User: The target is the damage-inducible protein DinB from Blastopirellula.
Target sequence: MSRILINQYVRWLEYEQDAHAKTLAALSAVPVEKQEEPEFKKAIRIMAHLAVARHKWMVRFGRALDMHTNFFPDDWTLDTLAAELAASHQLWEGYLGSVEEDAELGEYFEYVSSDASPCRSMIGDVVTQLFGHSWYHRGQVAMLVKMLGGEPAATDFVYWSREIIA
Starting minibinder: MSKLPFEELAEVGRKYPDKGGIVAKLLKRDFRKVIEDPESSGEEKEIARELLREVEEAEERRKR

Modelled complex:
Amino acid sequence: MSRILINQYVRWLEYEQDAHAKTLAALSAVPVEKQEEPEFKKAIRIMAHLAVARHKWMVRFGRALDMHTNFFPDDWTLDTLAAELAASHQLWEGYLGSVEEDAELGEYFEYVSSDASPCRSMIGDVVTQLFGHSWYHRGQVAMLVKMLGGEPAATDFVYWSREIIA
Amino acid sequence: MSKLPFEELAEVGRKYPDKGGIVAKLLKRDFRKVIEDPESSGEEKEIARELLREVEEAEERRKR
């Protein structure tokens, strides 16, 4: 049984946990007076969208109940955001840990999109979307942190994955 | 405020509105793992057997 792809996705999920922790730290370090700016609220809203989207996929897999009516919450605190990112991460750890072999990731499943269209997707494409979606939005958040006079998090994958020798 | 992993699974099994397709597949897999796990309590196994039957019944209704 091949598990190369599963193991790579588990490794990427570990990276995501570190990247999100660094992003949350960068947001927390933005000067308090700047945290009332529209750009800060937008950064929080973008990260909230990541947590909701991750949770929604687990709802579609029947591993969570649907608790979110808004894909772009605009009233989350940093504490709420941290808790929701952690909760969605735990759900995805559970799912990926339940997969025995790569062949499952080649299977298709049916679901209803957010605009009520009947759809089908390959499971592996959803997992790829999970990571690509996070990279896309963390880039947006890094720019907003910079505009607010903060120090954006350095979340390049290679900075996490490489080992310094000498 | 955190729930044990089994209690979260059981809550989904009780409340999820439409248990077909991938939902049914993954719920059945998870409940079977609870039933087969020697670390599961007798109460957890009994609840998992009940919820597994409910998923199987919901699947049967969808095929009609």
């Amino acid at each position: 049984m091949s598990r190369i792809l599963i193991n790579q996705y588990v490794r990427w999920l570990e990276y995501e946990q570190d990247a999100h922790a660094k992003t949350l730290a960068a947001l927390s370090a933005v000067p308090v007076e700047k945290q009332e700016e529209p750009e800060f609220k937008k950064a929080i809203r973008i990260m909230a969208h990541l947590a909701v989207a991750r949770h929604k996929w687990m709802v579609r897999f029947g591993r969570a109940l649907d608790m979110h009516t808004n894909f772009f919450p605009d009233d989350w605190t940093l504490d709420t955001l941290a808790a929701e990112l952690a909760a969605s991460h735990q759900l995805w750890e559970g799912y990926l840990g339940s997969v025995e072999e790569d062949a499952e990731l080649g299977e298709y499943f049916e679901y209803v999109s957010s605009d009520a269209s009947p759809c089908r997707s390959m499971i592996g494409d959803v997992v790829t979307q999970l990571f690509g979606h996070s990279w896309y939005h963390r880039g947006q958040v890094a720019m907003l942190v910079k505009m607010l006079g903060g120090e954006p998090a350095a979340t390049d994958f290679v900075y996490w994955s490489r080992e310094i020798i000498a | 405020m955190s729930k044990l992993p089994f209690e979260e699974l059981a809550e989904v099994g009780r409340k999820y509105p439409d248990k077909g397709g991938i939902v049914a597949k993954l719920l059945k897999r998870d409940f079977r793992k609870v039933i087969e796990d020697p670390e599961s309590s007798g109460e957890e196994k009994e609840i998992a057997r009940e919820l597994l039957r409910e998923v199987e019944e919901a699947e049967e209704r969808r095929k009609r």

Advisor: All structures and binding changes here are computed predictions, not laboratory measurements.

User: After E8Y/V23A, how well does the binder bind?

Advisor: Probably better than before, so both swaps carry forward. The binder's E8 has no steady contact, whereas Y8 lies against target loop residues A64 and L65 and hydrogen-bonds to the L65 backbone. On the binder's second helix, V23 rests on target G62, while the smaller A23 only grazes that loop. The tyrosine plausibly adds an anchor, though neither swap is tried alone.

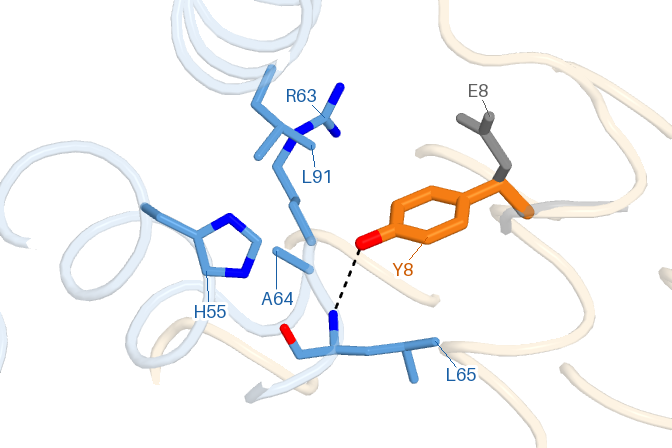
E8Y is shown with the old side chain gray, the new one orange, and target residues including A64 and L65 blue. Dashes in these pictures mark polar contacts in a single prediction; only those that persist from model to model count as bonds in the text.

User: Does binding rise after V12L/L26W?

Advisor: No, it is predicted to fall sharply, and neither swap stays. Binder L12 touches the same residues as V12. Binder L26 sits against target F61 and Y95, but W26 leaves F61 and meets R63, Y95, S98 and V99. Tryptophan may be too bulky for this hydrophobic spot.

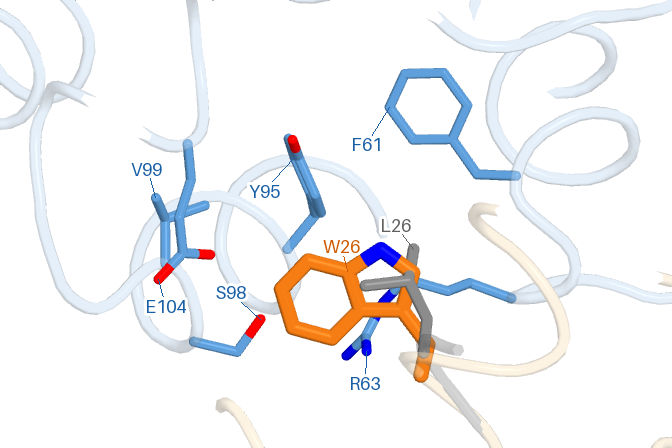
L26W is shown with target F61, R63, Y95, S98 and V99.

User: Is L26W/D30A expected to enhance or reduce affinity?

Advisor: It is expected to reduce it greatly, so the pair is dropped. The binder cannot be placed reliably, leaving its new contacts unknown. Alanine cannot keep binder D30's salt bridge to target R63, and tryptophan may again fit poorly.

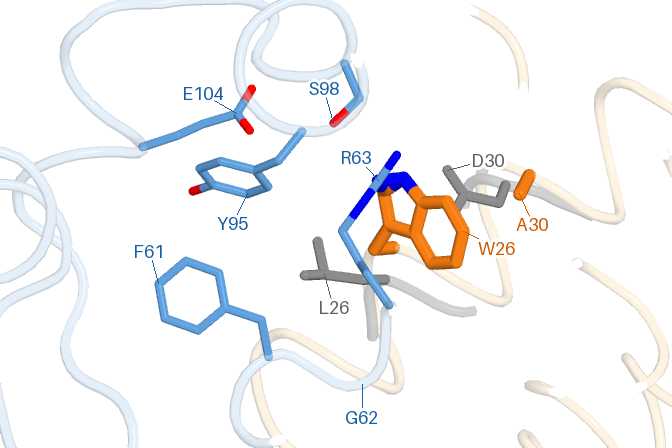
L26W/D30A is shown with target F61, R63 and Y95.

User: How well does it bind with K3N/A23N?

Advisor: Probably far less well than the best design so far, which stands. Beforehand, binder K3 just brushes target G94, and binder A23 skims target R60, F61 and G62. The variant has no dependable pose, and such light contacts do not explain the loss.

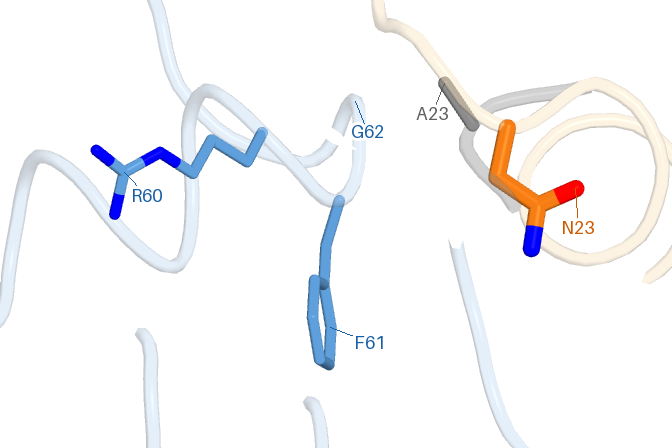
A23N is laid onto the earlier design's pose beside target R60, F61 and G62.

User: Does K19L/L26W increase binding?

Advisor: No, a steep fall is predicted, and both are discarded. The swaps disturb binder K19's contact with target R60 and binder L26's with target F61 and Y95, and the resulting placement is uncertain. W26 has now fared badly with three different partners, which casts suspicion on it.

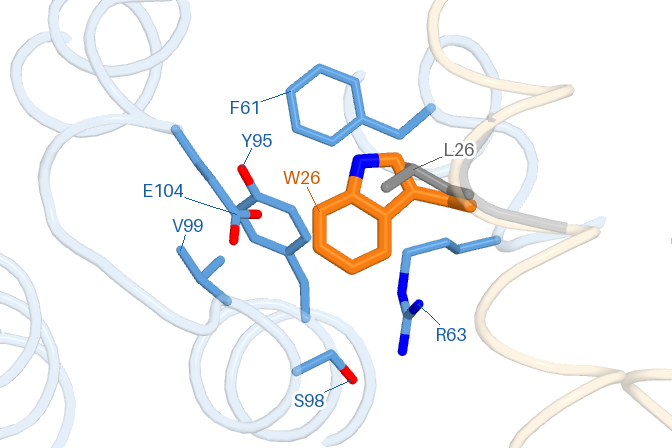
L26W is shown among target F61, R63, Y95 and S98.

User: Should K19E/R29M strengthen or weaken affinity?

Advisor: It is expected to weaken it greatly, so neither is kept. Binder R29 hydrogen-bonds to target S98 and forms a salt bridge with E104, a role uncharged methionine cannot fill. K19E also reverses a charge beside target R60. Without a trustworthy pose, either could be responsible.

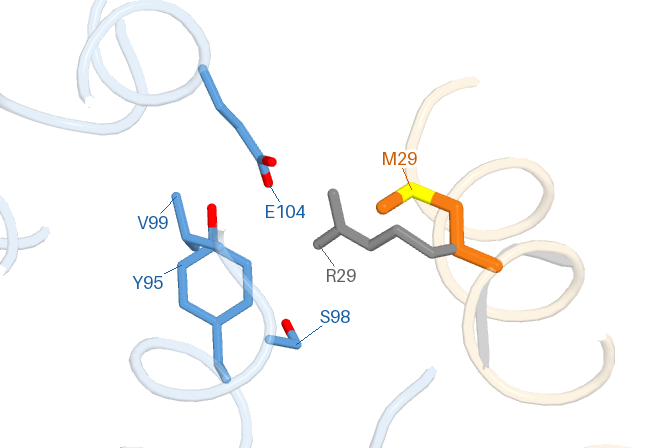
R29M is laid onto the earlier design's pose near target S98 and E104.

User: How does binding fare after K3R/R29N?

Advisor: Probably much worse, and the pair is set aside. No clear binding arrangement emerges. K3R preserves the charge at a marginal contact, so the likelier cause is binder N29, which is neutral and perhaps too short to reach target E104.

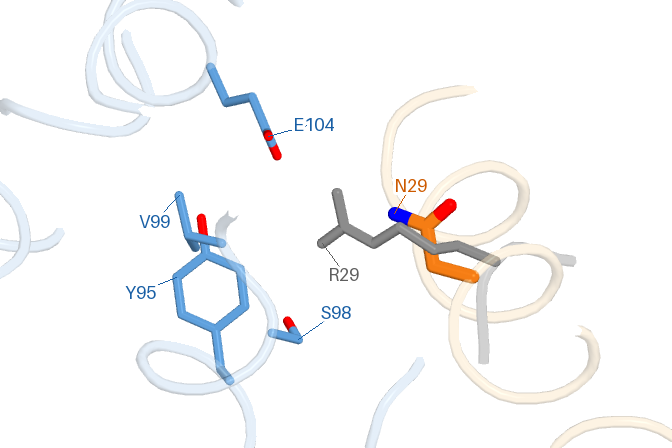
R29N is shown with target Y95, S98, V99 and E104.

User: Determine whether binding rises after A23Q/D30Q.

Advisor: No, predicted binding falls a long way, and the best design so far is unchanged. The new contacts are unresolved. Glutamine removes the charge that pairs binder D30 with target R63, and at binder position 23 it may crowd the target loop around G62.

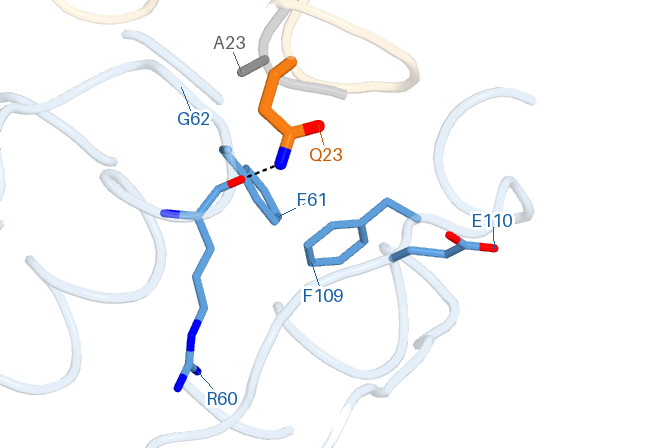
A23Q is shown beside target R60, F61 and G62.

User: Is V12L/P17V likely to enhance or reduce affinity?

Advisor: It is expected to enhance it, and both swaps carry forward. Like V12, binder L12 nestles against target R63, A64 and L65, while binder position 17 has no steady contact before or after. Nearby, binder Y16 settles onto target G62 and A64, moving its hydrogen bond from the D66 backbone to that of A64. A larger side chain at 12 or a loop freed of proline might allow this shift.

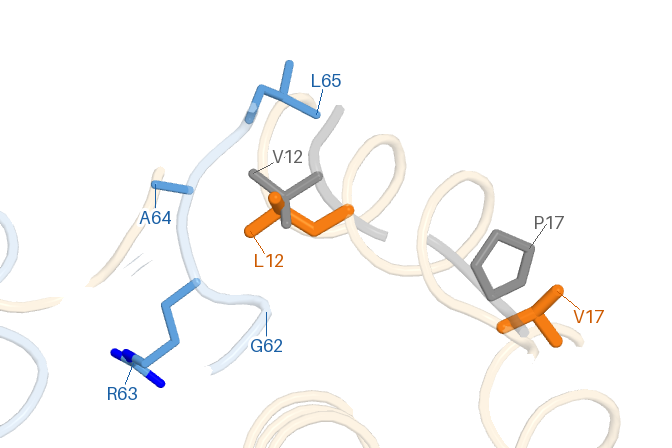
V12L/P17V is shown with target G62, R63, A64 and L65.

User: After L12M/A23D, how well does it bind?

Advisor: Probably far less well, so L12 and A23 stay. The variant finds no convincing position on the target. Flexible methionine may fit target R63, A64 and L65 less snugly than leucine, and aspartate may be costly to bury beside target F61.

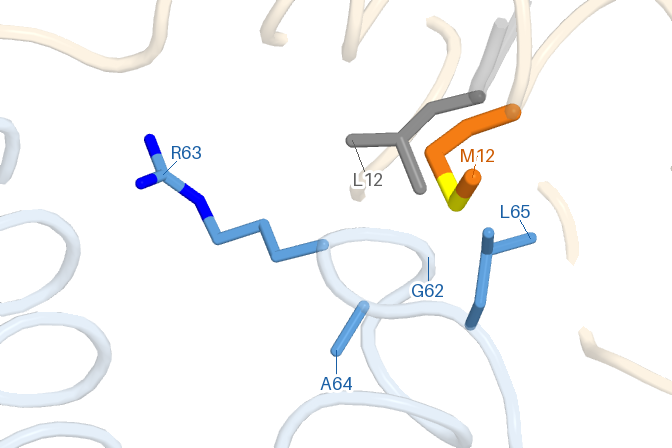
L12M is shown against target R63, A64 and L65.

User: Does binding go up with K19W/K25E?

Advisor: No, it is predicted to drop heavily, and both are rejected. Binder K19 lies along target R60 and G62, whereas W19 meets V59 instead. K25E loses the salt bridge to target E107 and puts a like charge nearby, which plausibly adds to the cost.

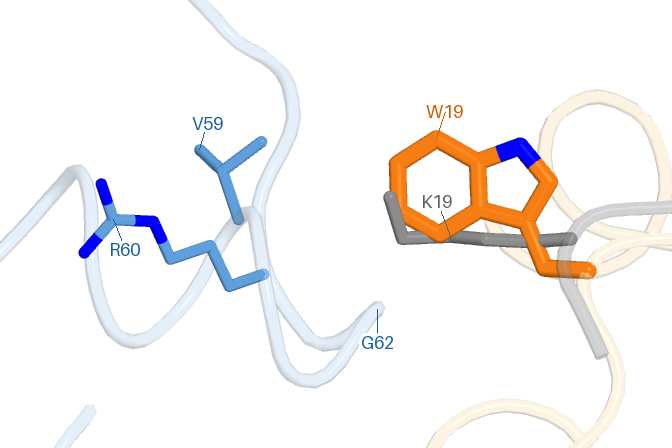
K19W is shown with target V59, R60 and G62.

User: Would Y16F/K19L raise or lower affinity?

Advisor: It is expected to lower it greatly, so neither carries forward. Binder F16 still touches target G62 and A64 but, lacking the hydroxyl, loses the hydrogen bond to the A64 backbone. Binder L19 hardly reaches target R60, which the lysine leans on. Either loss could matter.

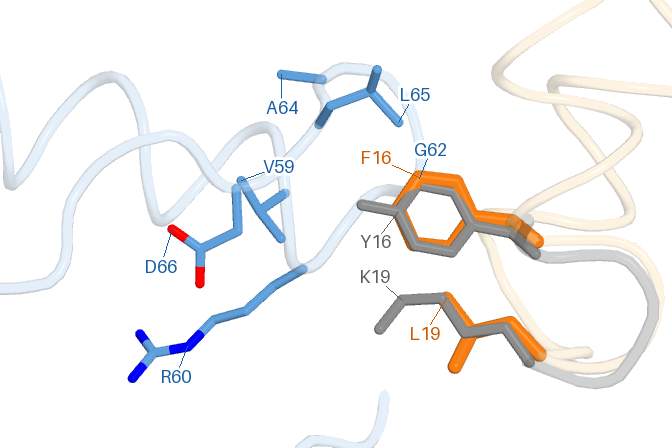
Y16F/K19L is shown with target R60, G62 and A64.

User: How well does the I22N/K33H variant bind?

Advisor: Probably much less well, and it is dropped. Binder I22 fits against hydrophobic target F61, F109 and I123, while polar N22 only grazes E107 and I123. Binder position 33 trades a faint contact with target S98 for one with E100, so lost hydrophobic packing seems the likelier cause.

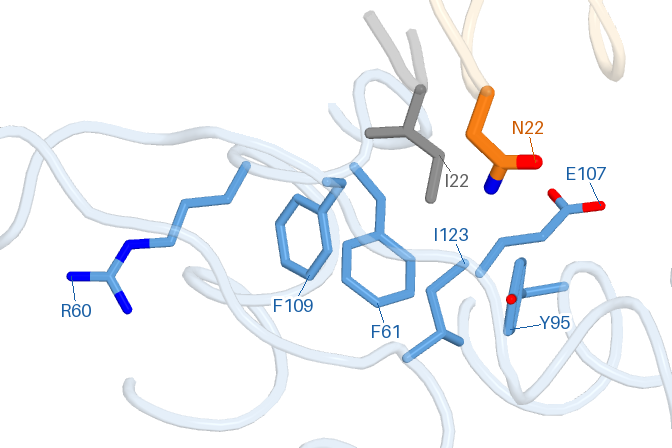
I22N is shown with target F61, E107, F109 and I123.

User: Does binding rise after I22Y/L26I?

Advisor: Yes, it is predicted to rise, making this the best design so far. Binder Y22 keeps the contacts with target F61, F109 and I123 and adds packing and hydrogen bonds with Y95 and E104. Binder I26 touches target F61, R63 and Y95, as L26 does going into this round. A ring tipped with a hydroxyl seems suited to a hydrophobic patch with a polar rim, although I26 may contribute too.

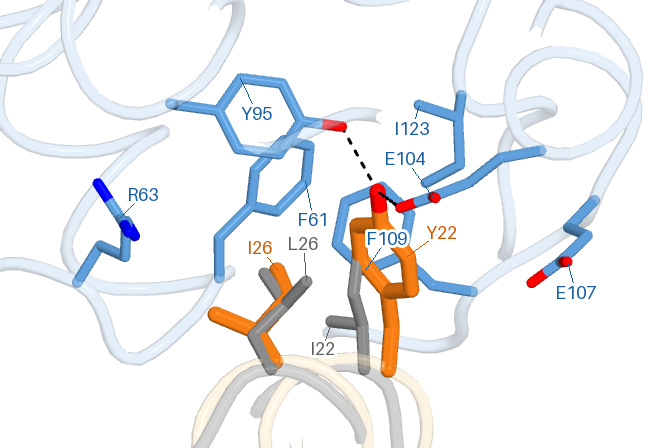
I22Y/L26I is shown with target F61, Y95, E104, F109 and I123.

User: Is K15L/R29Q expected to enhance or reduce affinity?

Advisor: It is expected to reduce it, so neither stays. Binder position 15 only brushes target L65 either way. Binder Q29 keeps arginine's hydrogen bond to the target S98 backbone but loses the E100 contact and E104 salt bridge. Binder I26 also leaves target F61 and Y95, suggesting that R29 helps seat the helix.

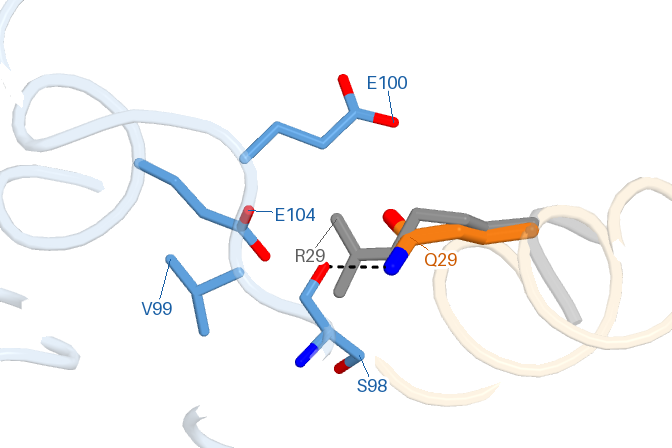
R29Q is shown with target S98, E100 and E104.

User: After Y8F/R29Q, how well does it bind?

Advisor: Probably far less well, and the pair is discarded. Binder F8 still touches target L65 but loses the backbone hydrogen bond and the A64 contact. Binder Q29 loses the salt bridge and merely skims target S98 and E104. The larger drop than in the previous round suggests that Y8's hydroxyl matters.

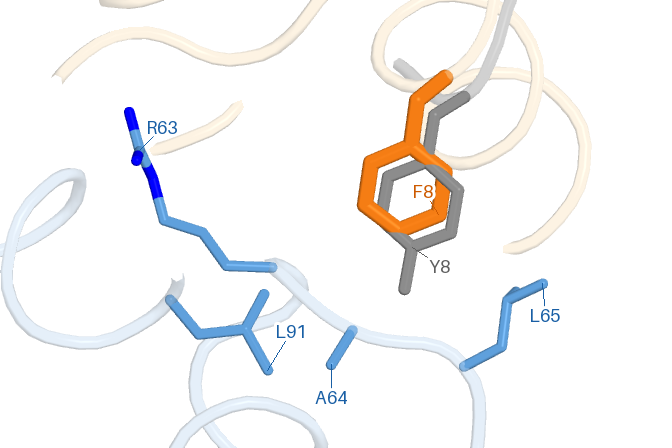
Y8F is shown with target R63, A64 and L65.

User: Does Y16R/A23F increase binding?

Advisor: No, a large fall is predicted, and neither is kept. Binder R16 gives up tyrosine's hold on target G62 and A64 and scarcely reaches V59. Binder F23 adds target G62 to alanine's F61 contact, but its bulk may shift the binder, whose K19 loses target R60.

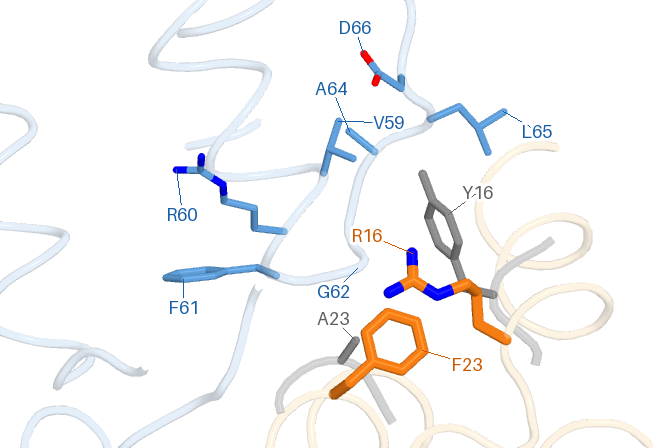
Y16R/A23F is shown with target V59, F61, G62 and A64.

User: Which design is best overall?

Advisor: The one carrying E8Y/V12L/P17V/I22Y/V23A/L26I, which is predicted to bind far better than the start and has a confidently modelled interface.
Final sequence: MSKLPFEYLAELGRKYVDKGGYAAKILKRDFRKVIEDPESSGEEKEIARELLREVEEAEERRKR

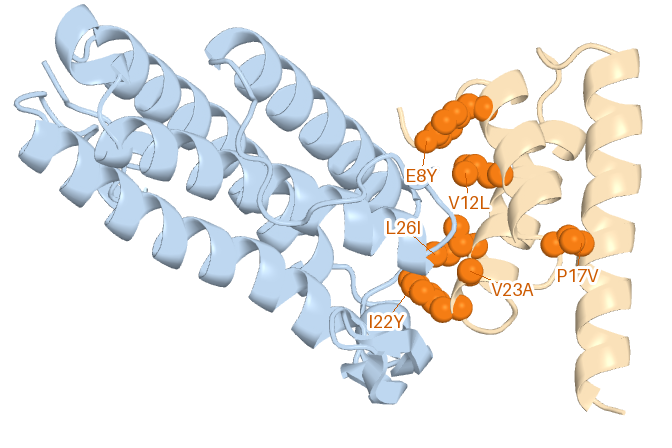
The final complex has the target pale blue, the binder pale orange, and side chains that differ from the start as orange spheres.

User: What does this target want from a binder?

Advisor: The predictions favor tyrosines at binder positions 8 and 16, hydrogen-bonding to the target backbone at L65 and A64, with leucine at 12 packed against the same loop. For the target's hydrophobic patch around F61, Y95, F109 and I123, they favor tyrosine at binder position 22, a small residue at 23 and a medium aliphatic one at 26. Around that core, binder K25, R29 and D30 pair with target E107, E104 and R63, and binder K19 rests on target R60 and G62.

Because the swaps come in pairs, each preference is an inference. The predictions disfavor tryptophan at binder position 26, large or polar residues at 23, a small polar residue at 22, replacing K19, removing the hydroxyls at 8 and 16, and breaking the salt bridges.